Designing a minibinder for a bacterial fibronectin type-III domain-containing protein

The target is a bacterial fibronectin type-III domain-containing protein.

Target sequence: MRQNKVLTNYDRLNDHELSTLAGGVVLALTGNPNFPTPTPTLADFTALVDDYRVKLDVANRKGSTLDFSLKKEAKEALQIAMRKLSININLTADGNAPMLYSSGFPLGAQPQATQSPDRVLRVLVSDGRQSGQMRLDFEPVKKAREYEYQAGTKPEGSEEIVWGNILNTTTTRANVIPVTPDEIYYVRVRARNGKGIGDWSEVVSLRAR

Starting binder: MKKEELFIKHNGKLYKFLAFKIPDPDDPDLDYLAIAEIVNGEIIPFAVESSDGNSIKPLTKEEFEELIKKN

Here is the predicted structure of the unmutated complex.
Amino acid sequence: MRQNKVLTNYDRLNDHELSTLAGGVVLALTGNPNFPTPTPTLADFTALVDDYRVKLDVANRKGSTLDFSLKKEAKEALQIAMRKLSININLTADGNAPMLYSSGFPLGAQPQATQSPDRVLRVLVSDGRQSGQMRLDFEPVKKAREYEYQAGTKPEGSEEIVWGNILNTTTTRANVIPVTPDEIYYVRVRARNGKGIGDWSEVVSLRAR
Amino acid sequence: MKKEELFIKHNGKLYKFLAFKIPDPDDPDLDYLAIAEIVNGEIIPFAVESSDGNSIKPLTKEEFEELIKKN
């Protein structure tokens, strides 16, 4: 590699990977004499990171389709800002490796994002074979060694889901969730391997029978 | 495939970049981001990166011009 550059393409990072990397960049650039005038400004970039993190937390707690859509929009805005900022950093450093290492952006060849499993898709909850049971099915995820899932309920008068214990499984079909009949249960799933944990699926719900 | 125009301020100067996201014709899970700076209409290649995080040899000016013509 003739000239050192930080990577500029972050479109494939999962939700947690983006949050972690972007936060690391904010920390690395705060008070950094190598990059006194970044573009986007550090203040504007930090605002995008904070907005994304709030919306990510809301999507993880409430899980509505709207909440996922708002998180997606914030994620896309942050990814564009990271592309612009990484190019600005490459221009400023002009191949100087110590300056580039100080930016918090990765130099090429070892992306951590590709080691975590993708988000679980096509999550379906249905009635179990017995009263007090629900059935969970989902699409298998490449690179997944196992899956974590949990069910939650909304307390009376609350819009927030109170999530139960995380359960583990290696199967993608016919997972049993114990439930109290006539309550609405919210369910989410994520894939896991030895390198990391994938993003939570979209939340699905069903009234238990 | 999408063409993006990026405007970046650096040391009081406004830089213009073009970026193209190019799918791999043989692997649906892989794409490339090809970037060039535009200076007074002249194309200066900047970078090519694969979506799995590798830096690749930049396109030549001629290769980038063909990409613009096709898109």

Every structure and outcome here is a computed prediction, not a laboratory measurement.

Problem 1. What does I8L+F46I do to the starting binder's predicted affinity for the target?

Solution. Lowers it sharply. Binder I8, in the first strand, rests against the target's helical residues K84, I87 and N88, while binder F46 meets target K5. The variant has no reliable placement on the target. Both replacements remain hydrophobic, which suggests that shape matters at one or both sites. The starting design remains the current lead.

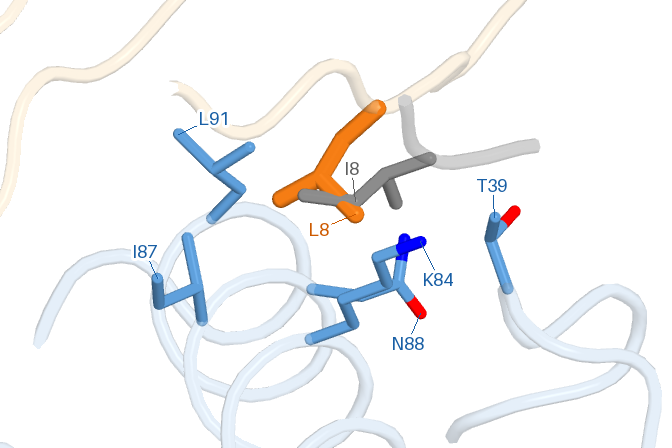
I8L near target T39, K84, I87, N88 and L91, with the old side chain gray, the new one orange and target residues blue. Only one of the repeated predictions is pictured each time, with dashes for its possible hydrogen bonds; a bond that most other predictions lack is treated as absent in the text.

Problem 2. Does I8N+K9D make this a better binder in the prediction?

Solution. No, a far worse one, with no dependable pose. Asparagine puts a polar amide where binder I8 lies against the target helix. Binder K9 hydrogen-bonds through its backbone to target T39 and N88, which aspartate could in principle also do. Lost hydrophobic packing is a plausible cause, though the charge reversal may contribute.

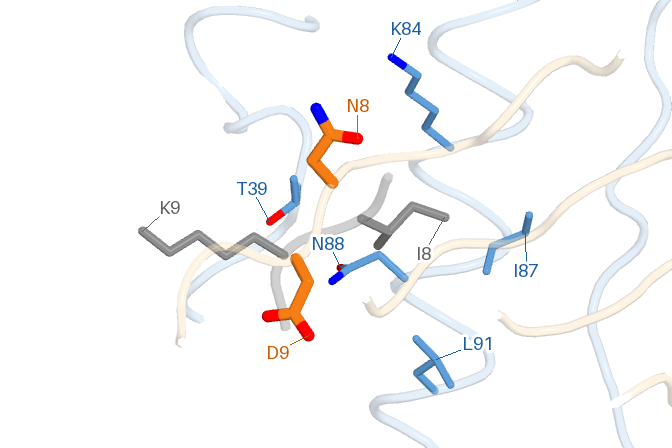
I8N+K9D laid onto the earlier pose, near target T39, K84, I87 and N88.

Problem 3. Would E4L+I35V+S55D be expected to make binding worse or better?

Solution. Much worse. Leucine cannot keep the salt bridge from binder E4 to target R83. The other sites are marginal: binder I35 grazes target T8, and binder S55 grazes target L7 and G108. With no trustworthy pose for the variant, the three effects cannot be separated.

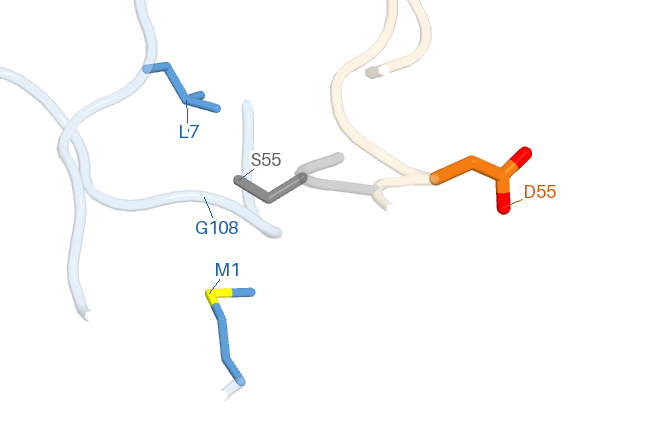
S55D laid onto the earlier pose, near target M1, L7 and G108.

Problem 4. What does E4R+D29Q do to the computed affinity?

Solution. Lowers it greatly, leaving the binder's placement uncertain. Arginine replaces the acidic partner of target R83 with a like charge, which may repel it. Binder D29, in a loop, hydrogen-bonds to target R12 through its backbone, so the effect of glutamine there is harder to judge.

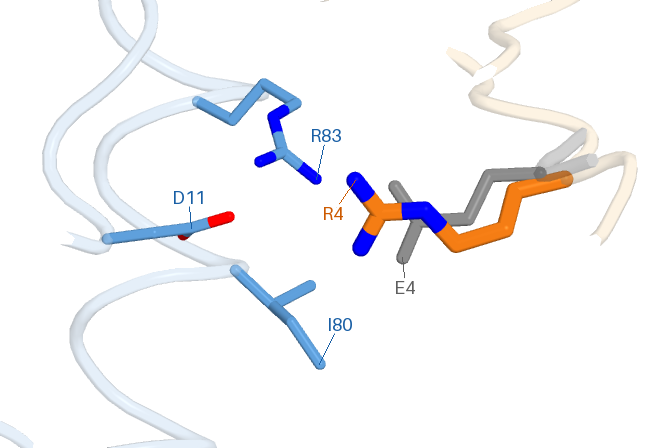
E4R laid onto the earlier pose, near target D11, I80 and R83.

Problem 5. Does Y15P+D29Y improve predicted binding?

Solution. No, it makes it far worse, and no convincing complex emerges. Binder Y15 leans on target L91 from the second strand. Proline lacks a backbone NH and may disrupt that strand, while a bulky tyrosine at binder position 29 could disturb the loop beside target R12.

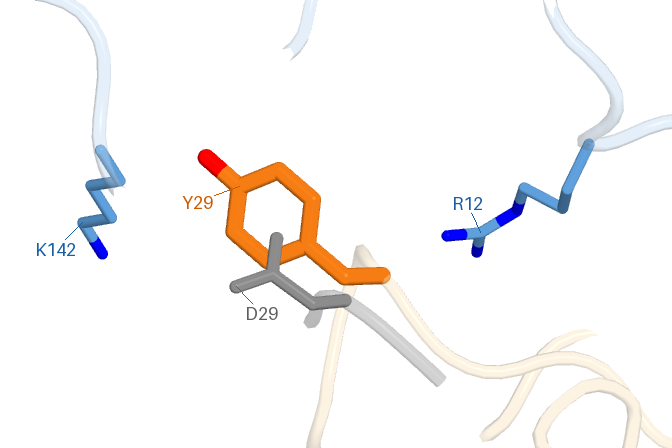
D29Y laid onto the earlier pose, near target R12 and K142.

Problem 6. Would L33D+N54K make modelled binding worse or better?

Solution. Better. Binder L33 simply rests against target N9, whereas D33 hydrogen-bonds to it and forms a salt bridge with target R83. An acid seems to suit these polar neighbours. Binder K54 adds a backbone-to-backbone hydrogen bond with target A109, which N54 only skims, so either mutation may help.

The binder also shifts. Its F46 moves from target K5 to L91, and its I56 takes up contact with target K5, while its K21 and D29 lose their bonds to target D11 and R12. This variant becomes the current lead.

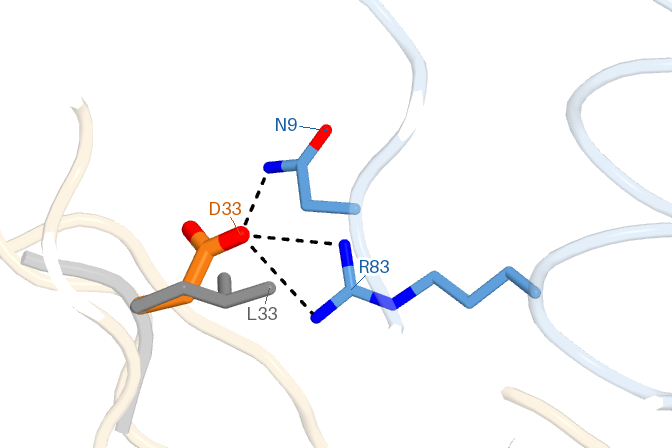
L33D near target N9 and R83, with the old binder laid onto the new pose.

Problem 7. What does L6Y+I35W do to predicted affinity?

Solution. Lowers it steeply. Binder L6 sits against target R83, and binder I35 lightly touches target T8 and R83. Two larger aromatic side chains may crowd this region or strain the binder's fold, but the variant gives no reliable pose in which to check.

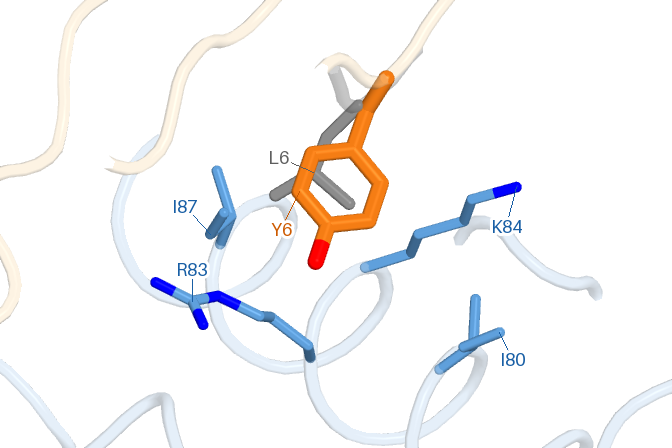
L6Y laid onto the earlier pose, near target I80, R83, K84 and I87.

Problem 8. Does E4H+Y15R make this a better binder, as computed?

Solution. Yes, it does. By this step binder Y15 has no stable target contact, and R15 restores packing against target L91, plausibly through the hydrocarbon part of its long side chain. Binder D31 also gains a salt bridge to target R12. Binder H4 gives up the bridge to target R83, so the improvement may come despite that mutation. Both are carried into the current lead.

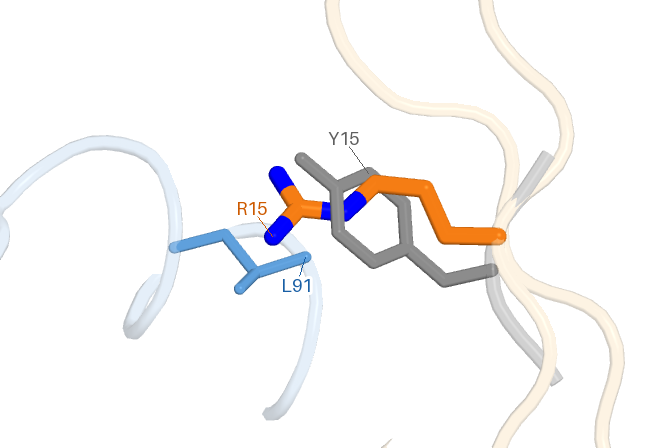
Y15R beside target L91.

Problem 9. Would A19Q+P58A be predicted to make binding worse or better?

Solution. Far worse. Binder Q19 presses against target R83, which A19 hardly reaches, but the pose shifts and binder D31 loses its bridge to target R12. Neither proline nor alanine at binder position 58 holds a steady target contact. Glutamine may displace the binder, or losing proline may loosen a loop.

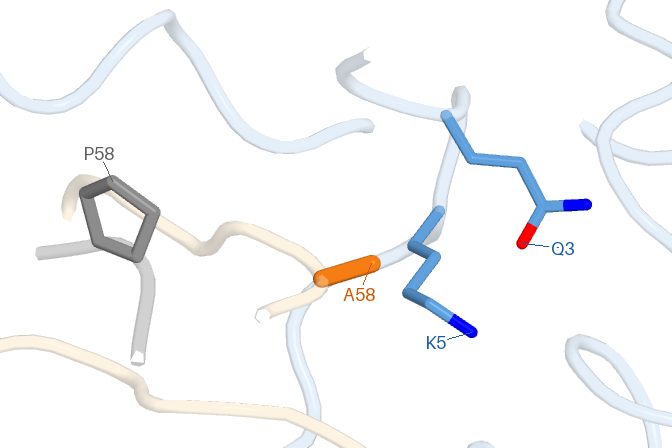
P58A near target Q3 and K5, with the old binder laid onto the new pose.

Problem 10. What does K9E+F46G do to modelled affinity?

Solution. Lowers it. Binder E9 keeps the backbone hydrogen bonds to target T39 and N88 despite its reversed charge. Binder G46, however, loses the phenyl ring's contacts with target I87, N90 and L91. That loss is the likelier cause, even though binder I35 picks up a contact with target I87.

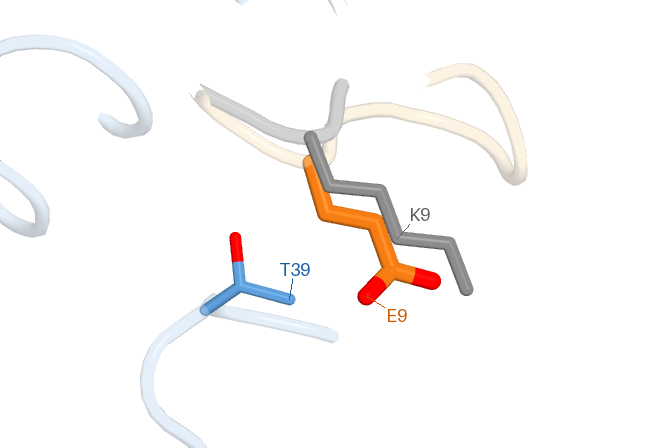
K9E beside target T39.

Problem 11. Does P25E+E49S improve the expected binding?

Solution. No, it is much worse, with no credible pose. Binder E49 lies against target L7 and T8 and hydrogen-bonds to T8 and the backbone of T8 and N9. Serine is probably too short to replace that network. Binder P25 only brushes target R145, but its rigidity may shape its loop.

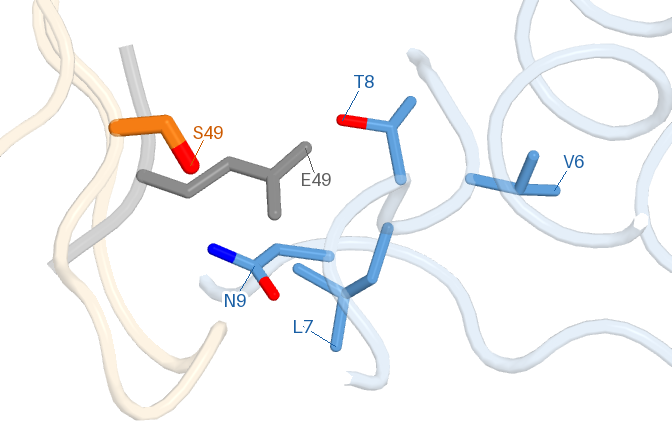
E49S laid onto the earlier pose, near target V6, L7, T8 and N9.

Problem 12. Would R15K+P25E+F46E make computed binding worse or better?

Solution. Much worse, and the binder cannot be placed with confidence. Glutamate puts a charge where binder F46 covers the hydrophobic target residues I87 and L91, a likely mismatch. Changing binder R15, also against target L91, and again removing the loop proline could add to the damage.

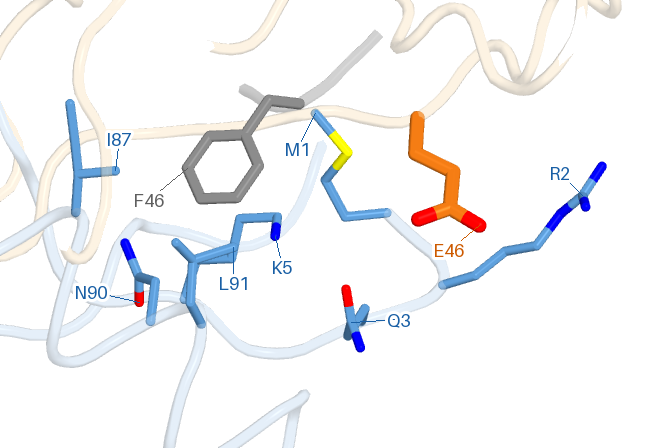
F46E laid onto the earlier pose, near target K5, I87, N90 and L91.

Problem 13. What does H4E+V48L+K54N do to predicted affinity?

Solution. Raises it greatly. Restoring binder E4 brings back the salt bridge to target R83, along with packing against it. Binder position 48 has no stable target contact before or after, and position 54 stays peripheral, near target A109. Elsewhere, binder S51 and S55 settle against target R12 and G108, and binder G53 forms a backbone hydrogen bond with target A109.

The recovered bridge is an attractive explanation, but the other mutations may help seat the nearby strands. All three pass into the current lead.

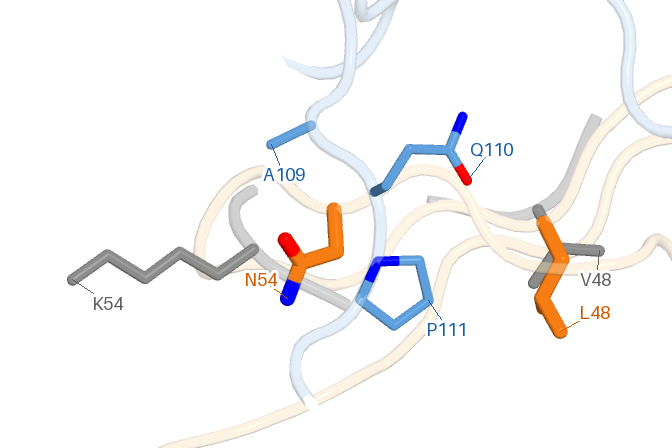
V48L+K54N with target A109, Q110 and P111, the old binder laid onto the new pose.

Problem 14. Does F7D+R15I make this a better binder in the prediction?

Solution. No, a far worse one. Binder I15 scarcely reaches target L91, against which R15 packs, so reach may count for more than hydrophobicity here. Binder position 7 only skims target K84 either way, though aspartate could destabilize its strand. Binder D31 also loses its bridge to target R12, and binder S51 its packing there.

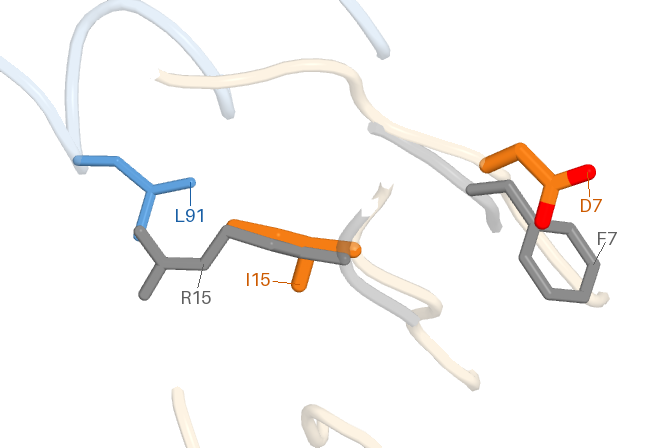
F7D+R15I with target L91.

Problem 15. Would D31Y+N54S make modelled binding worse or better?

Solution. Neither better nor worse. Binder Y31 trades the salt bridge with target R12 for packing on that arginine and a hydrogen bond to target N9, and binder K21 gains a bridge to target D11. These changes may balance out. Binder S54, like N54, only grazes the target. The current lead is kept.

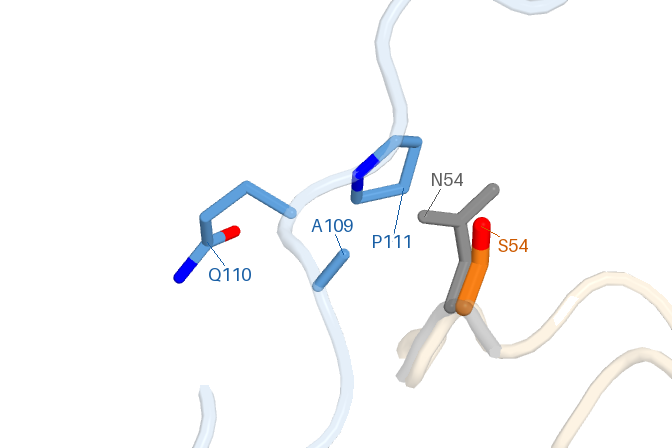
N54S near target A109, Q110 and P111.

Problem 16. What does E4Y+S51A do to the expected affinity?

Solution. Lowers it sharply, leaving no dependable pose. Tyrosine lacks the charge that pairs binder E4 with target R83, and alanine lacks the hydroxyl of binder S51, a hydrogen-bond partner of target R12. Weakening contacts with both arginines at once may be too costly.

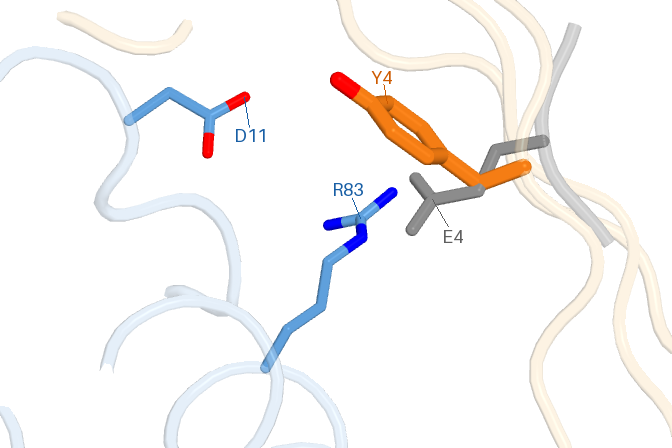
E4Y laid onto the earlier pose, near target D11 and R83.

Problem 17. Does A47Y+E49N improve computed binding?

Solution. No, it is far worse. Binder Y47 gains packing on target K5, but the shorter, neutral N49 keeps only part of glutamate's hold, retaining target L7 and the backbone bond to target T8. Binder L6, D33 and F46 also lose contacts with target R83, N9 and I87, respectively. Gains elsewhere, including binder I56 against target K5 and G108, apparently cannot compensate.

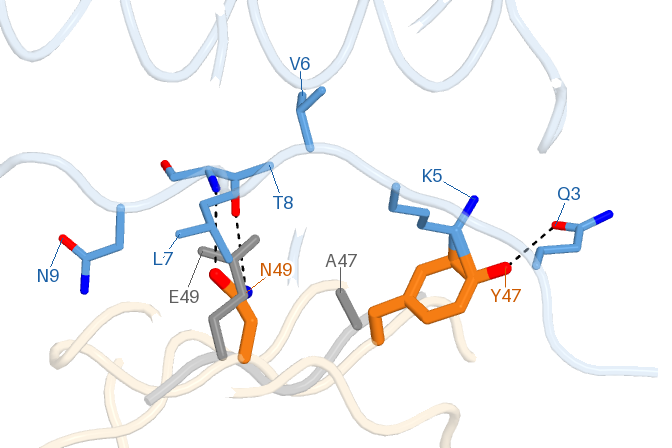
A47Y+E49N near target K5, L7, T8 and N9.

Problem 18. Would D24R+D26F make predicted binding worse or better?

Solution. Worse. Binder D24 forms a salt bridge with target K195. Binder D26 forms one with target R145, rests against target N193 and hydrogen-bonds to the backbone of target G194. Neither replacement keeps a steady contact, and the bridge from binder D31 to target R12 goes too. This basic patch appears to favor an acidic loop.

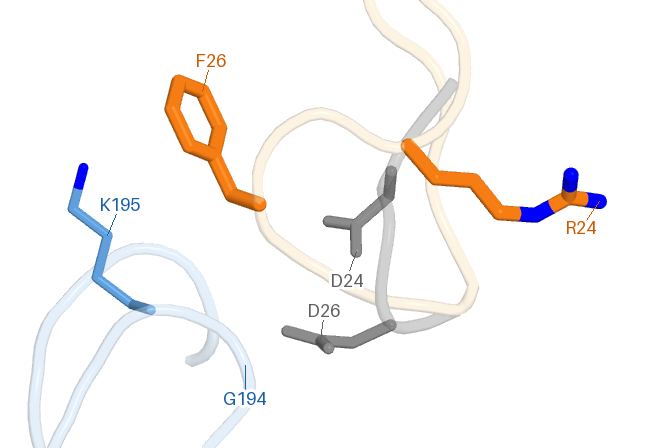
D24R+D26F near target G194 and K195, with the old binder laid onto the new pose.

The best design overall comes from step 13. It differs from the start by Y15R+L33D+V48L, has a confidently modelled interface and is predicted to bind far better.

Final binder: MKKEELFIKHNGKLRKFLAFKIPDPDDPDLDYDAIAEIVNGEIIPFALESSDGNSIKPLTKEEFEELIKKN

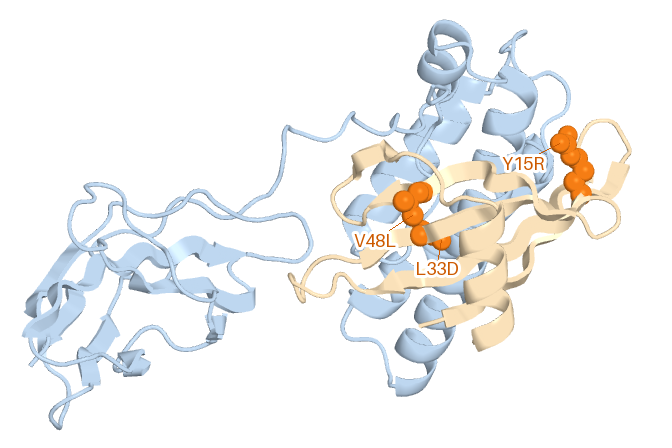
The final complex, with the target pale blue, the binder pale orange and side chains that differ from the start as orange spheres.

The predictions favor a binder that covers the target helix from R83 to T92 with well-fitted side chains: hydrophobic L6, I8, F17 and F46, a hydrogen-bonding H10, and a long R15 reaching target L91. Around these they favor acids, with binder E4 and D33 facing target R83, binder D24 and D26 facing target K195 and R145, and binder E49 holding the target loop at T8. Binder D31 and S51 engage target R12, although tyrosine appears tolerable at position 31. Backbone hydrogen bonds tie binder K9 to target T39 and N88, and binder G53 and S55 to target A109.

Because every step combines mutations, these individual preferences are inferences. The predictions argue against shrinking or charging binder F46, replacing I8, shortening E49, stripping acids from the loop at 24 and 26, adding bulk near target R83, and putting proline into a strand.